The target is a regulatory protein from Micrococcales.

Target sequence: MRQIPVDQAALGGLVAVGVRPKMIRPDGGQGEPHQKGNADGLPVWSVEVLRRGDAEEASELLNVSVASSTRPEADGPVTFSGLAGIPWNFNGKSGVAFVAAGVSPASGSGRQGSKPGAEG

Starting nanobody, numbered sequentially rather than by an antibody scheme: QVQLQESGGGLVQAGGSLRLSCAASGYTISSFALGWYRQAPGKEREFVAAITSRGSTDYADSVKGRFTISRDNAKNTVYLQMNSLKPEDTAVYYCAAYEFRGDPRRYWGQGTQVTVSS

Predicted starting complex, target first:
Amino acid sequence: MRQIPVDQAALGGLVAVGVRPKMIRPDGGQGEPHQKGNADGLPVWSVEVLRRGDAEEASELLNVSVASSTRPEADGPVTFSGLAGIPWNFNGKSGVAFVAAGVSPASGSGRQGSKPGAEG
Amino acid sequence: QVQLQESGGGLVQAGGSLRLSCAASGYTISSFALGWYRQAPGKEREFVAAITSRGSTDYADSVKGRFTISRDNAKNTVYLQMNSLKPEDTAVYYCAAYEFRGDPRRYWGQGTQVTVSS
Repeated sequence: MRQIPVDQAALGGLVAVGVRPKMIRPDGGQGEPHQKGNADGLPVWSVEVLRRGDAEEASELLNVSVASSTRPEADGPVTFSGLAGIPWNFNGKSGVAFVAAGVSPASGSGRQGSKPGAEG
Repeated sequence: QVQLQESGGGLVQAGGSLRLSCAASGYTISSFALGWYRQAPGKEREFVAAITSRGSTDYADSVKGRFTISRDNAKNTVYLQMNSLKPEDTAVYYCAAYEFRGDPRRYWGQGTQVTVSS
């Protein structure tokens, strides 16, 4: 499947809001789910991303697949390495899957600290 | 059967403060990110703030330094503290929960009206 490089700077800010194992079911959906592996046998993770547009534009939601031996540390603003789209077409339906070689914190990211006891 | 219910909206004079709450039921927020959006009459719904399950936050540029999103996992509630309110902040404010399994989508609350008079 051909990968099309994505100009990440043109997407605006990307905020990781979760990381989950990317699960598949073998045997056409009949088998037990397990985490997808890539060609090198690395586990594949789905990094869950909010993409912010211009100030008045609604945020979009993306899943970005990343292969890594360990769960990626992605929380809050992030930058992906090698972000690409994989166009697909199947039975008259089409879409784009997002992949990246890696993920790291974006420079200048902020975090909300928890207050002891007050937030429960 | 996820339900999100906003409260705390109302009429306030410019420069004033309000605190919005979003109580979740049928859904435990501790493992999820949540956000606030707003929609002024005749405009599209726009992003205001988000908070991750670990407490990292993001804000629209127009509200940075004035609004603070927070969460209370024990009360299953997310908050938006709005200070230094301006007439431009007048909108219906919506709480959102994010779902990424399958096609990504947002679950919306019913909204709460905030009106800022000059």

All structures here, and all verdicts on whether binding rises, falls or holds, are computed rather than measured.

## Variant 1

Problem: What does I51L + F100M do to predicted affinity for the target?

Solution: It reduces it sharply, and the starting design remains the baseline. Binder Phe100, in CDR3, lies against target Val17, Glu48, Val49, Leu61, Leu62 and Asn63, with a backbone hydrogen bond to Asn63. Ile51, in CDR2, has no lasting target contact. The variant cannot be placed reliably. Flexible methionine may fill this largely hydrophobic patch less well than a flat ring, though I51L could also contribute.

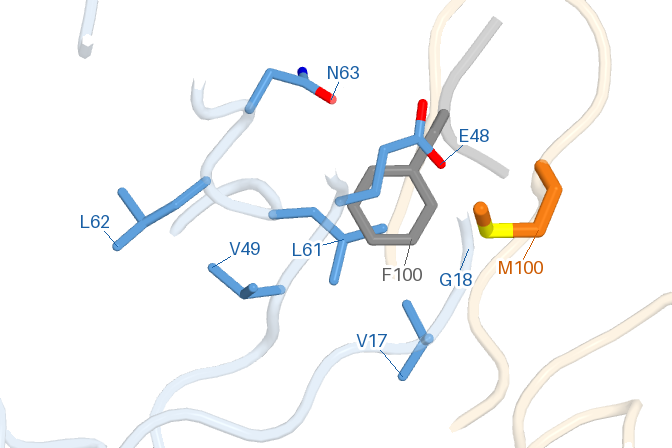
F100M (old side chain gray, new orange) is shown with target residues in blue, including Val17, Glu48 and Leu61. The close-ups each come from a single predicted structure, whose polar contacts are dashed; the text counts only contacts that most of the models share.

## Variant 2

Problem: Is any binding benefit expected from Y59H + Y98R?

Solution: None. The pair is a large predicted liability, leaving no dependable binding arrangement. In the baseline, binder Tyr59 (CDR2) hydrogen-bonds to target Arg52 through the backbone, and Tyr98 (CDR3) rests on target Leu50 and Leu61. Histidine could in principle keep a backbone bond, so a charge beside the leucines is the likelier problem, but neither mutation is isolated.

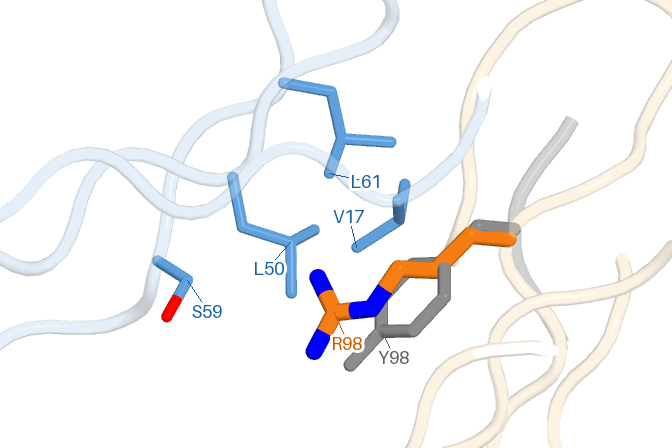
Y98R, laid onto the baseline pose, is shown with target Val17, Leu50, Ser59 and Leu61.

## Variant 3

Problem: Would E99D be considered an affinity-maturing change?

Solution: No, predicted affinity stays about flat, and the baseline stands. Binder Glu99, in CDR3, only grazes target Leu61, and the shorter aspartate makes no consistent contact. The binder shifts, bringing its Asp58 against target Pro77, with no evident net gain.

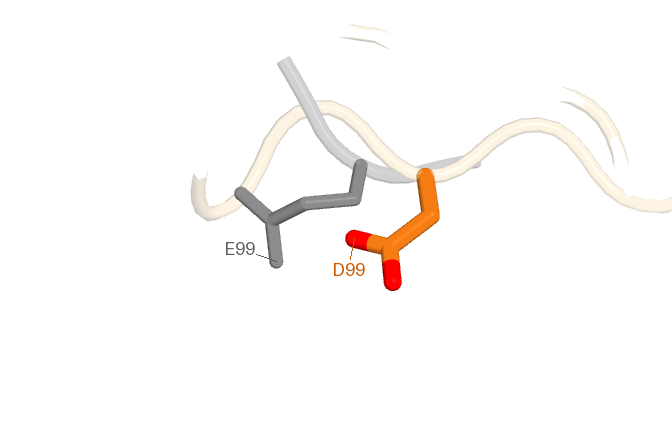
E99D is shown, with no target residue close enough to draw.

## Variant 4

Problem: Does D58Q make this nanobody a better binder?

Solution: No, it is predicted to be a far worse one. Binder Asp58, in CDR2, touches target Val15 and forms a salt bridge with target Arg52. With glutamine, no convincing complex emerges. The longer, neutral side chain cannot form that salt bridge, which suggests the charge pair helps hold the binder in place.

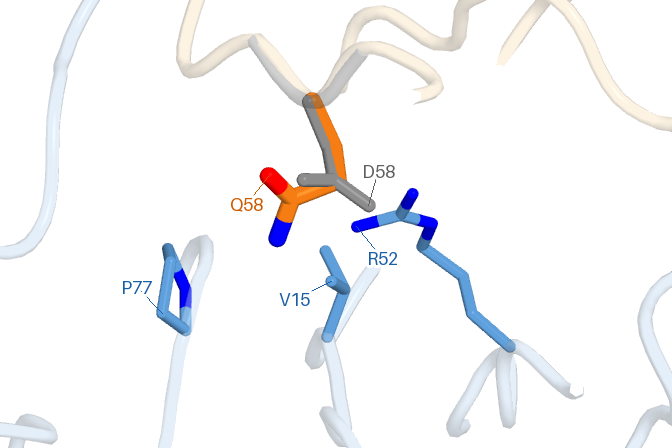
D58Q, laid onto the baseline pose, is shown with target Val15, Arg52 and Pro77.

## Variant 5

Problem: How does T52I + F100I affect affinity?

Solution: Predicted affinity drops steeply, and the binder's position becomes uncertain. Binder Thr52, in CDR2, contacts target Val17 and hydrogen-bonds to target Asp75, which isoleucine's side chain cannot do. At position 100, a branched side chain replaces the broad ring that covers the patch around target Val17 and Leu61. Either loss could be responsible.

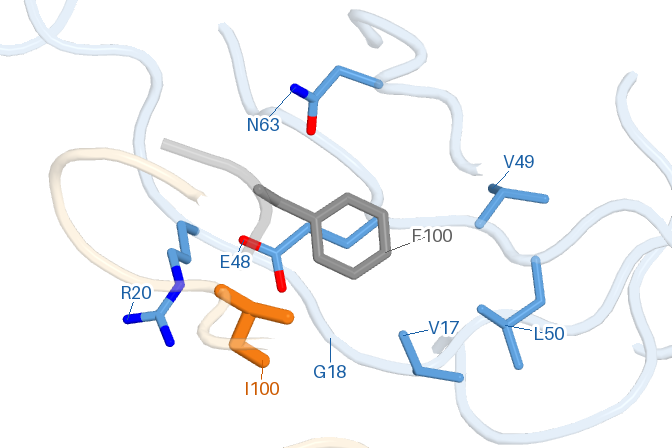
F100I, laid onto the baseline pose, is shown with target residues including Val17, Glu48 and Asn63.

## Variant 6

Problem: Does F32L + D103P bring any binding benefit?

Solution: Yes, a predicted benefit, and this variant becomes the baseline. Binder Phe32, in CDR1, only brushes target Arg20, while neither Leu32 nor either residue at CDR3 position 103 keeps a regular target contact. The pose shifts, and binder Phe100 gains a backbone hydrogen bond to target Arg20. The effect appears indirect. Proline may stiffen CDR3 in a useful shape, but the credit belongs to the pair.

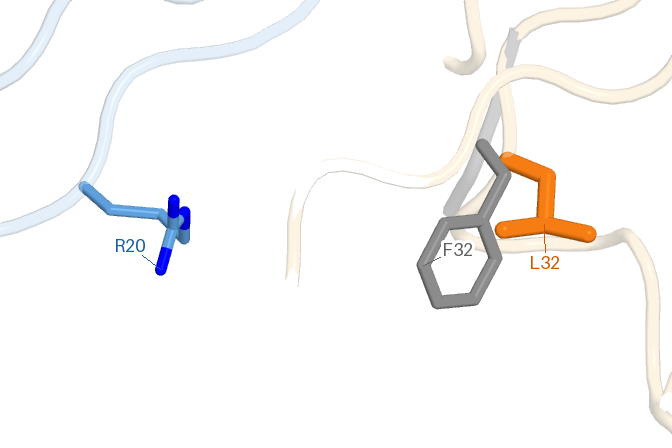
F32L is shown with target Arg20.

## Variant 7

Problem: Would Y98R + P104V count as affinity maturation?

Solution: No, it severely erodes predicted affinity, with no trustworthy pose. Binder Tyr98 and Pro104, both in CDR3, meet target Leu61, and Tyr98 also covers Leu50. Valine is still hydrophobic but lacks proline's backbone constraint. Arg98 has now appeared in two poor pairings, which strengthens the suspicion that these leucines disfavor a charged neighbor without proving it.

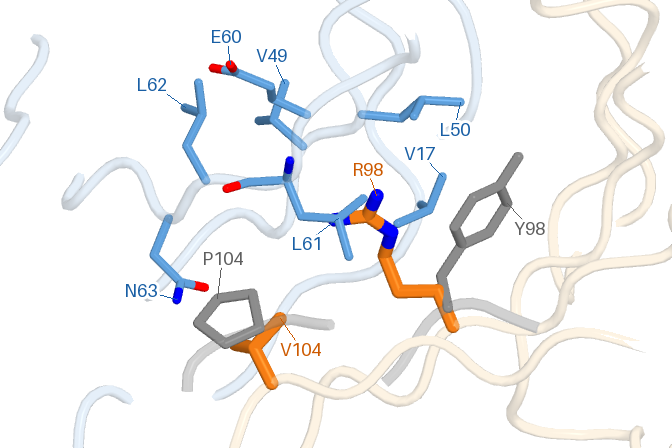
Y98R + P104V, laid onto the baseline pose, is shown with target residues including Leu50 and Leu61.

## Variant 8

Problem: Does Y98A make for a better binder?

Solution: No, the prediction is a worse one. Alanine still touches target Leu61 but no longer reaches Leu50. Binder Phe47, in the framework, also loses Leu50, and the backbone bond from binder Phe100 to target Arg20 disappears. This single mutation suggests that tyrosine's bulk matters, both for covering the leucines and for seating nearby residues.

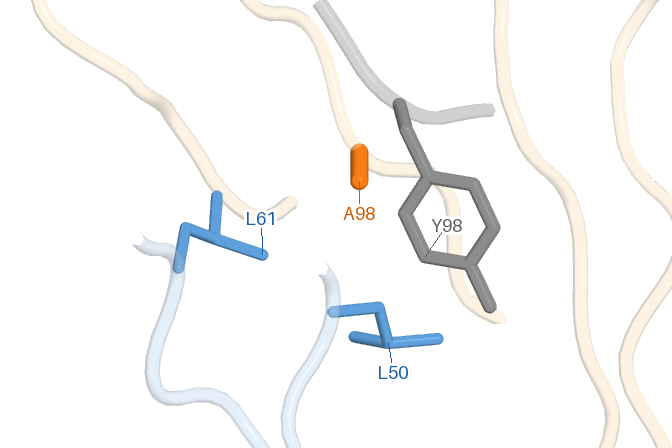
Y98A is shown with target Leu50 and Leu61.

## Variant 9

Problem: What happens to affinity with D58I?

Solution: It is predicted to fall a long way. Binder Asp58 contacts target Val15 and pairs with Arg52, whereas Ile58 ends up against target Glu48 and Leu61 in a different pose altogether. The new contacts evidently do not compensate, and losing the salt bridge may be what lets the binder relocate.

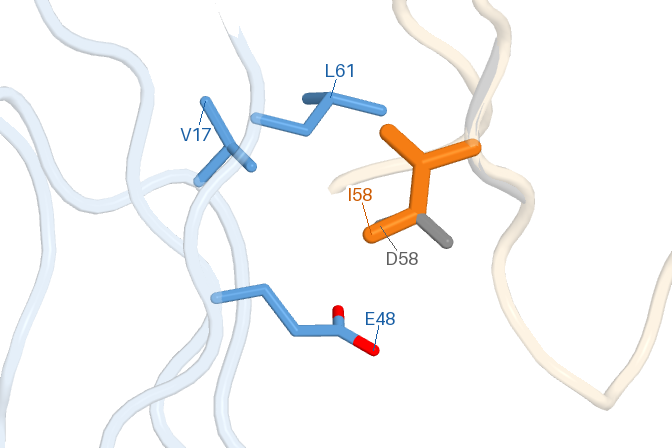
D58I is shown with target Val17, Glu48 and Leu61, with the old binder laid onto the new pose.

## Variant 10

Problem: Is there any binding benefit from D58N?

Solution: None. It is a major predicted liability, and no credible complex forms. Asparagine is nearly the same size and shape as aspartate, but offers target Arg52 no negative charge. Together with the glutamine and isoleucine results, this points to charge as the key property at binder position 58.

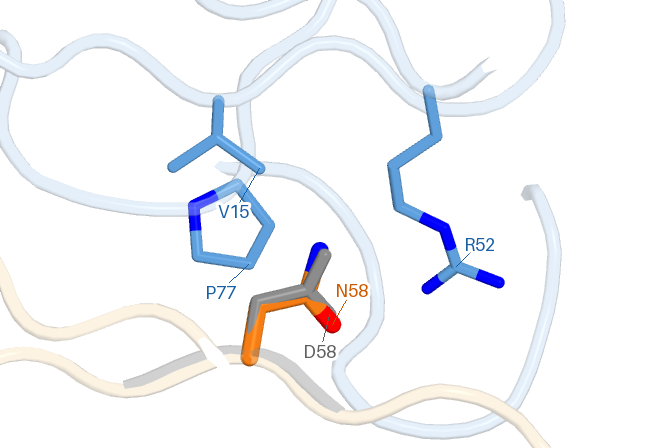
D58N, laid onto the baseline pose, is shown with target Val15, Arg52 and Pro77.

## Variant 11

Problem: Is T52I an affinity-maturing change?

Solution: No, predicted affinity erodes badly, and the binder finds no well-defined position. Binder Thr52 suits a mixed site, with a methyl group for target Val17 and a hydroxyl for target Asp75. Isoleucine probably crowds the aspartate while denying it a hydrogen bond. This mutation alone could account for Variant 5, leaving the effect of F100I unresolved.

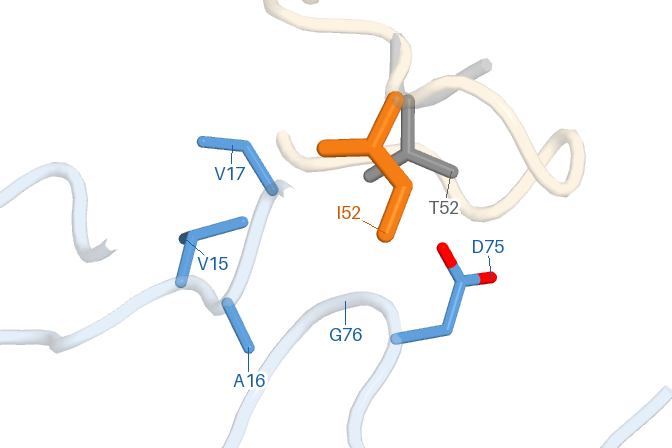
T52I, laid onto the baseline pose, is shown with target residues including Val17 and Asp75.

## Variant 12

Problem: Does E99D make the current baseline a better binder?

Solution: Yes, it is predicted to, and it joins F32L + D103P in the baseline. As before, shortening the side chain removes a faint contact with target Leu61. Binder Phe100 also loses its backbone bond to target Arg20, so the contacts do not explain the gain. The same mutation was neutral in the starting design, suggesting that its value depends on the surrounding loops.

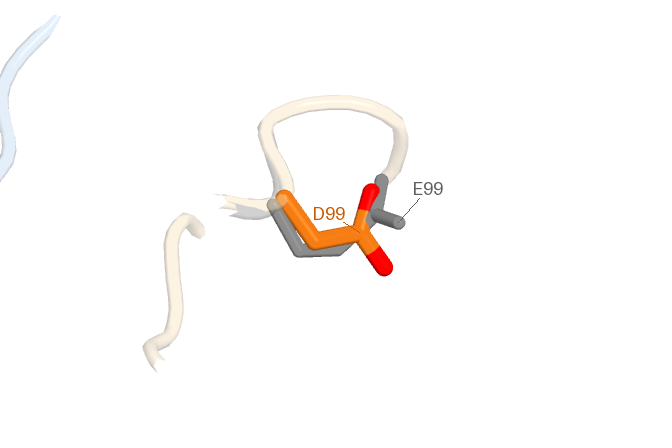
E99D appears alone, as no target residue is near enough to draw.

## Variant 13

Problem: What does F100R + P104W do to affinity?

Solution: It greatly reduces predicted affinity. Binder Phe100 lies against target Val17, Glu48 and Leu61. Arg100 keeps Val17 and forms a salt bridge with Glu48, but loses Leu61 and sits near the like-charged target Arg20. Trp104 retains proline's contact with target Leu61 and adds Glu60.

The pose shifts, creating polar links that include a salt bridge from binder Arg106 to target Asp54. However, binder Phe47 leaves target Leu50, Thr52 leaves target Val17, and Tyr37 loses its hydrogen bond to target Ser59. The new salt bridges seem a poor trade for the original fit, though neither mutation can be singled out.

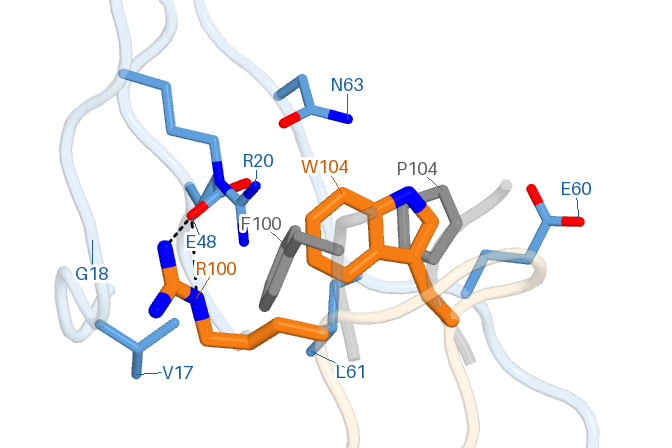
F100R + P104W is shown with target residues including Val17, Arg20, Glu48, Glu60 and Leu61.

## Variant 14

Problem: Does S56Y + R106Y offer any binding benefit?

Solution: None. The predicted cost is large, and the complex cannot be modelled with confidence. Binder Ser56, in CDR2, hydrogen-bonds to target Asp75. Arg106, in CDR3, hydrogen-bonds to target Ser59 and leans on Leu61. Tyrosine keeps a hydroxyl at position 56 but probably holds it too far out for Asp75. The ring at 106 may also contribute.

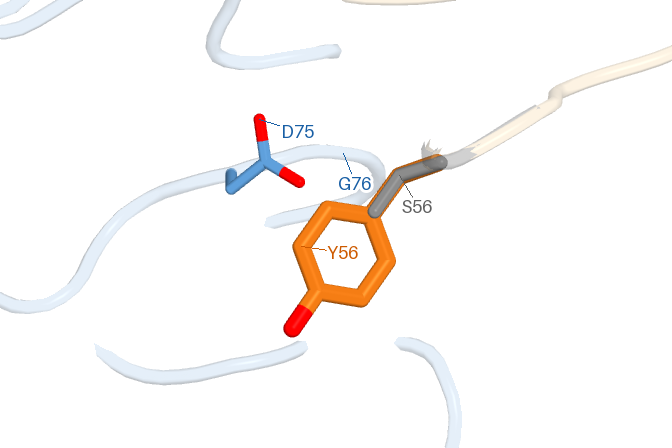
S56Y, laid onto the baseline pose, is shown with target Asp75 and Gly76.

## Variant 15

Problem: Would R101V mature affinity?

Solution: No, it erodes predicted affinity. Arginine and valine at this CDR3 position both just skim target Arg20, so removing a positive charge near it might seem helpful. Yet binder Phe47 loses target Leu50, and binder Arg106 loses a hydrogen bond to target Ser59. The cost may come indirectly, through the loop's shape.

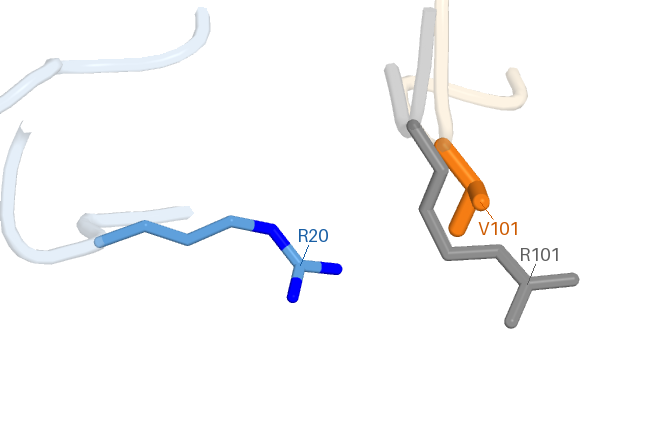
R101V is shown with target Arg20.

## Variant 16

Problem: Does T57I + Y98S produce a better binder?

Solution: No, a much worse one is predicted, with no settled pose. Binder Thr57, in CDR2, has only a glancing contact with target Pro77, while Tyr98 covers target Leu50 and Leu61. Small, polar serine would leave those leucines exposed, consistent with the alanine result, although T57I may add to the loss.

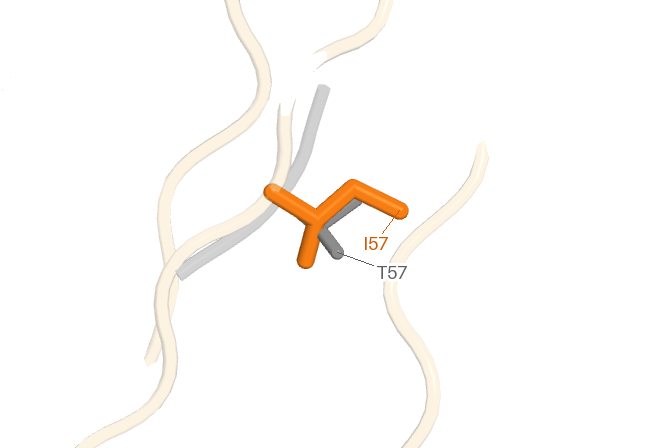
T57I is laid onto the baseline pose, with no target residue close enough to draw.

## Variant 17

Problem: How does affinity respond to Y59S + Y98T?

Solution: Predicted affinity falls heavily, and the binding mode is left in doubt. Threonine is probably too small to replace binder Tyr98 over target Leu50 and Leu61. Binder Tyr59 bonds to target Arg52 through the backbone, but its ring might support CDR2's shape. The two effects cannot be separated.

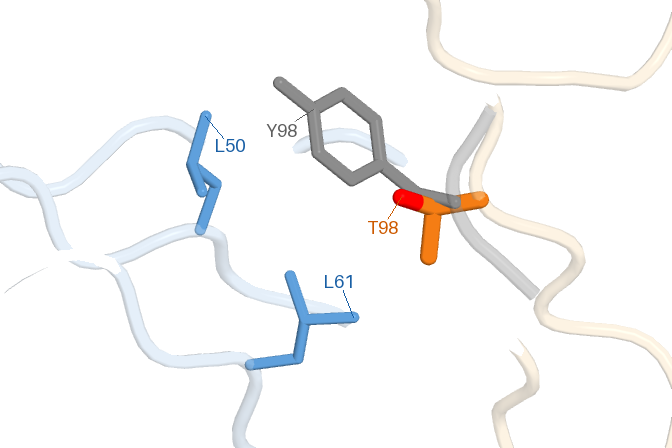
Y98T, laid onto the baseline pose, is shown with target Leu50 and Leu61.

## Variant 18

Problem: Is any binding benefit expected from R106I?

Solution: Yes, a predicted benefit, and it is carried forward. Binder Arg106 hydrogen-bonds to the side chain and backbone of target Ser59 and touches Leu61. Isoleucine gives up those bonds but nestles against both residues, while binder Phe47 loses target Leu50. A compact hydrophobic group plausibly suits Leu61 better than a long, charged one, and exposed hydrogen bonds may be worth little when water competes for them.

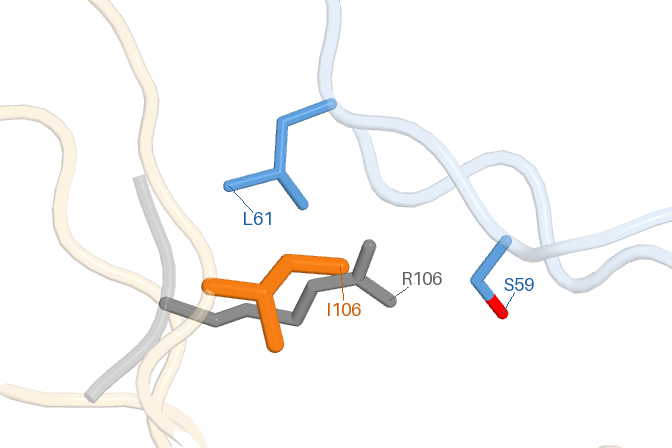
R106I is shown with target Ser59 and Leu61.

## What the target wants

The best design carries F32L + E99D + D103P + R106I. It is predicted to bind far better than the starting nanobody, with a confidently modelled interface.

Final sequence: QVQLQESGGGLVQAGGSLRLSCAASGYTISSLALGWYRQAPGKEREFVAAITSRGSTDYADSVKGRFTISRDNAKNTVYLQMNSLKPEDTAVYYCAAYDFRGPPRIYWGQGTQVTVSS

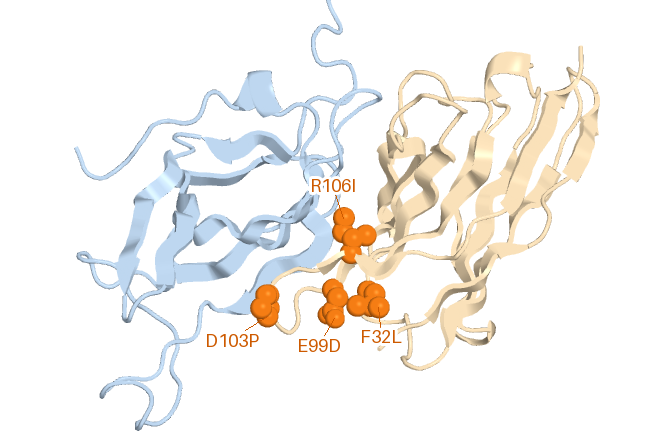
The whole final complex is shown, with the target pale blue, the binder pale orange and the side chains that differ from the start as orange spheres.

The predictions favor hydrophobic cover from CDR3 over the target's strands. Binder Tyr98 supplies a large ring for target Leu50 and Leu61, while Pro104 and Ile106 also meet Leu61. Phe100 spans target Val17, Glu48, Val49, Leu61 and Asn63 and seems worth keeping, although it was only ever replaced alongside another mutation.

In CDR2, they favor precise polar partners: a negative charge at binder position 58 for target Arg52, and small hydroxyl side chains at 52 and 56 for target Asp75. The evidence is firmest for Asp58 and Thr52. Away from the main contacts, they favor Leu32 with Pro103, and Asp99 in that setting, probably through loop shape.

The predictions argue against neutralizing binder Asp58, replacing Thr52's hydroxyl with hydrophobic bulk, shrinking Tyr98 or swapping Arg101 for valine. With less certainty, they also disfavor arginine at binder positions 98 and 100, even where it gains a salt bridge.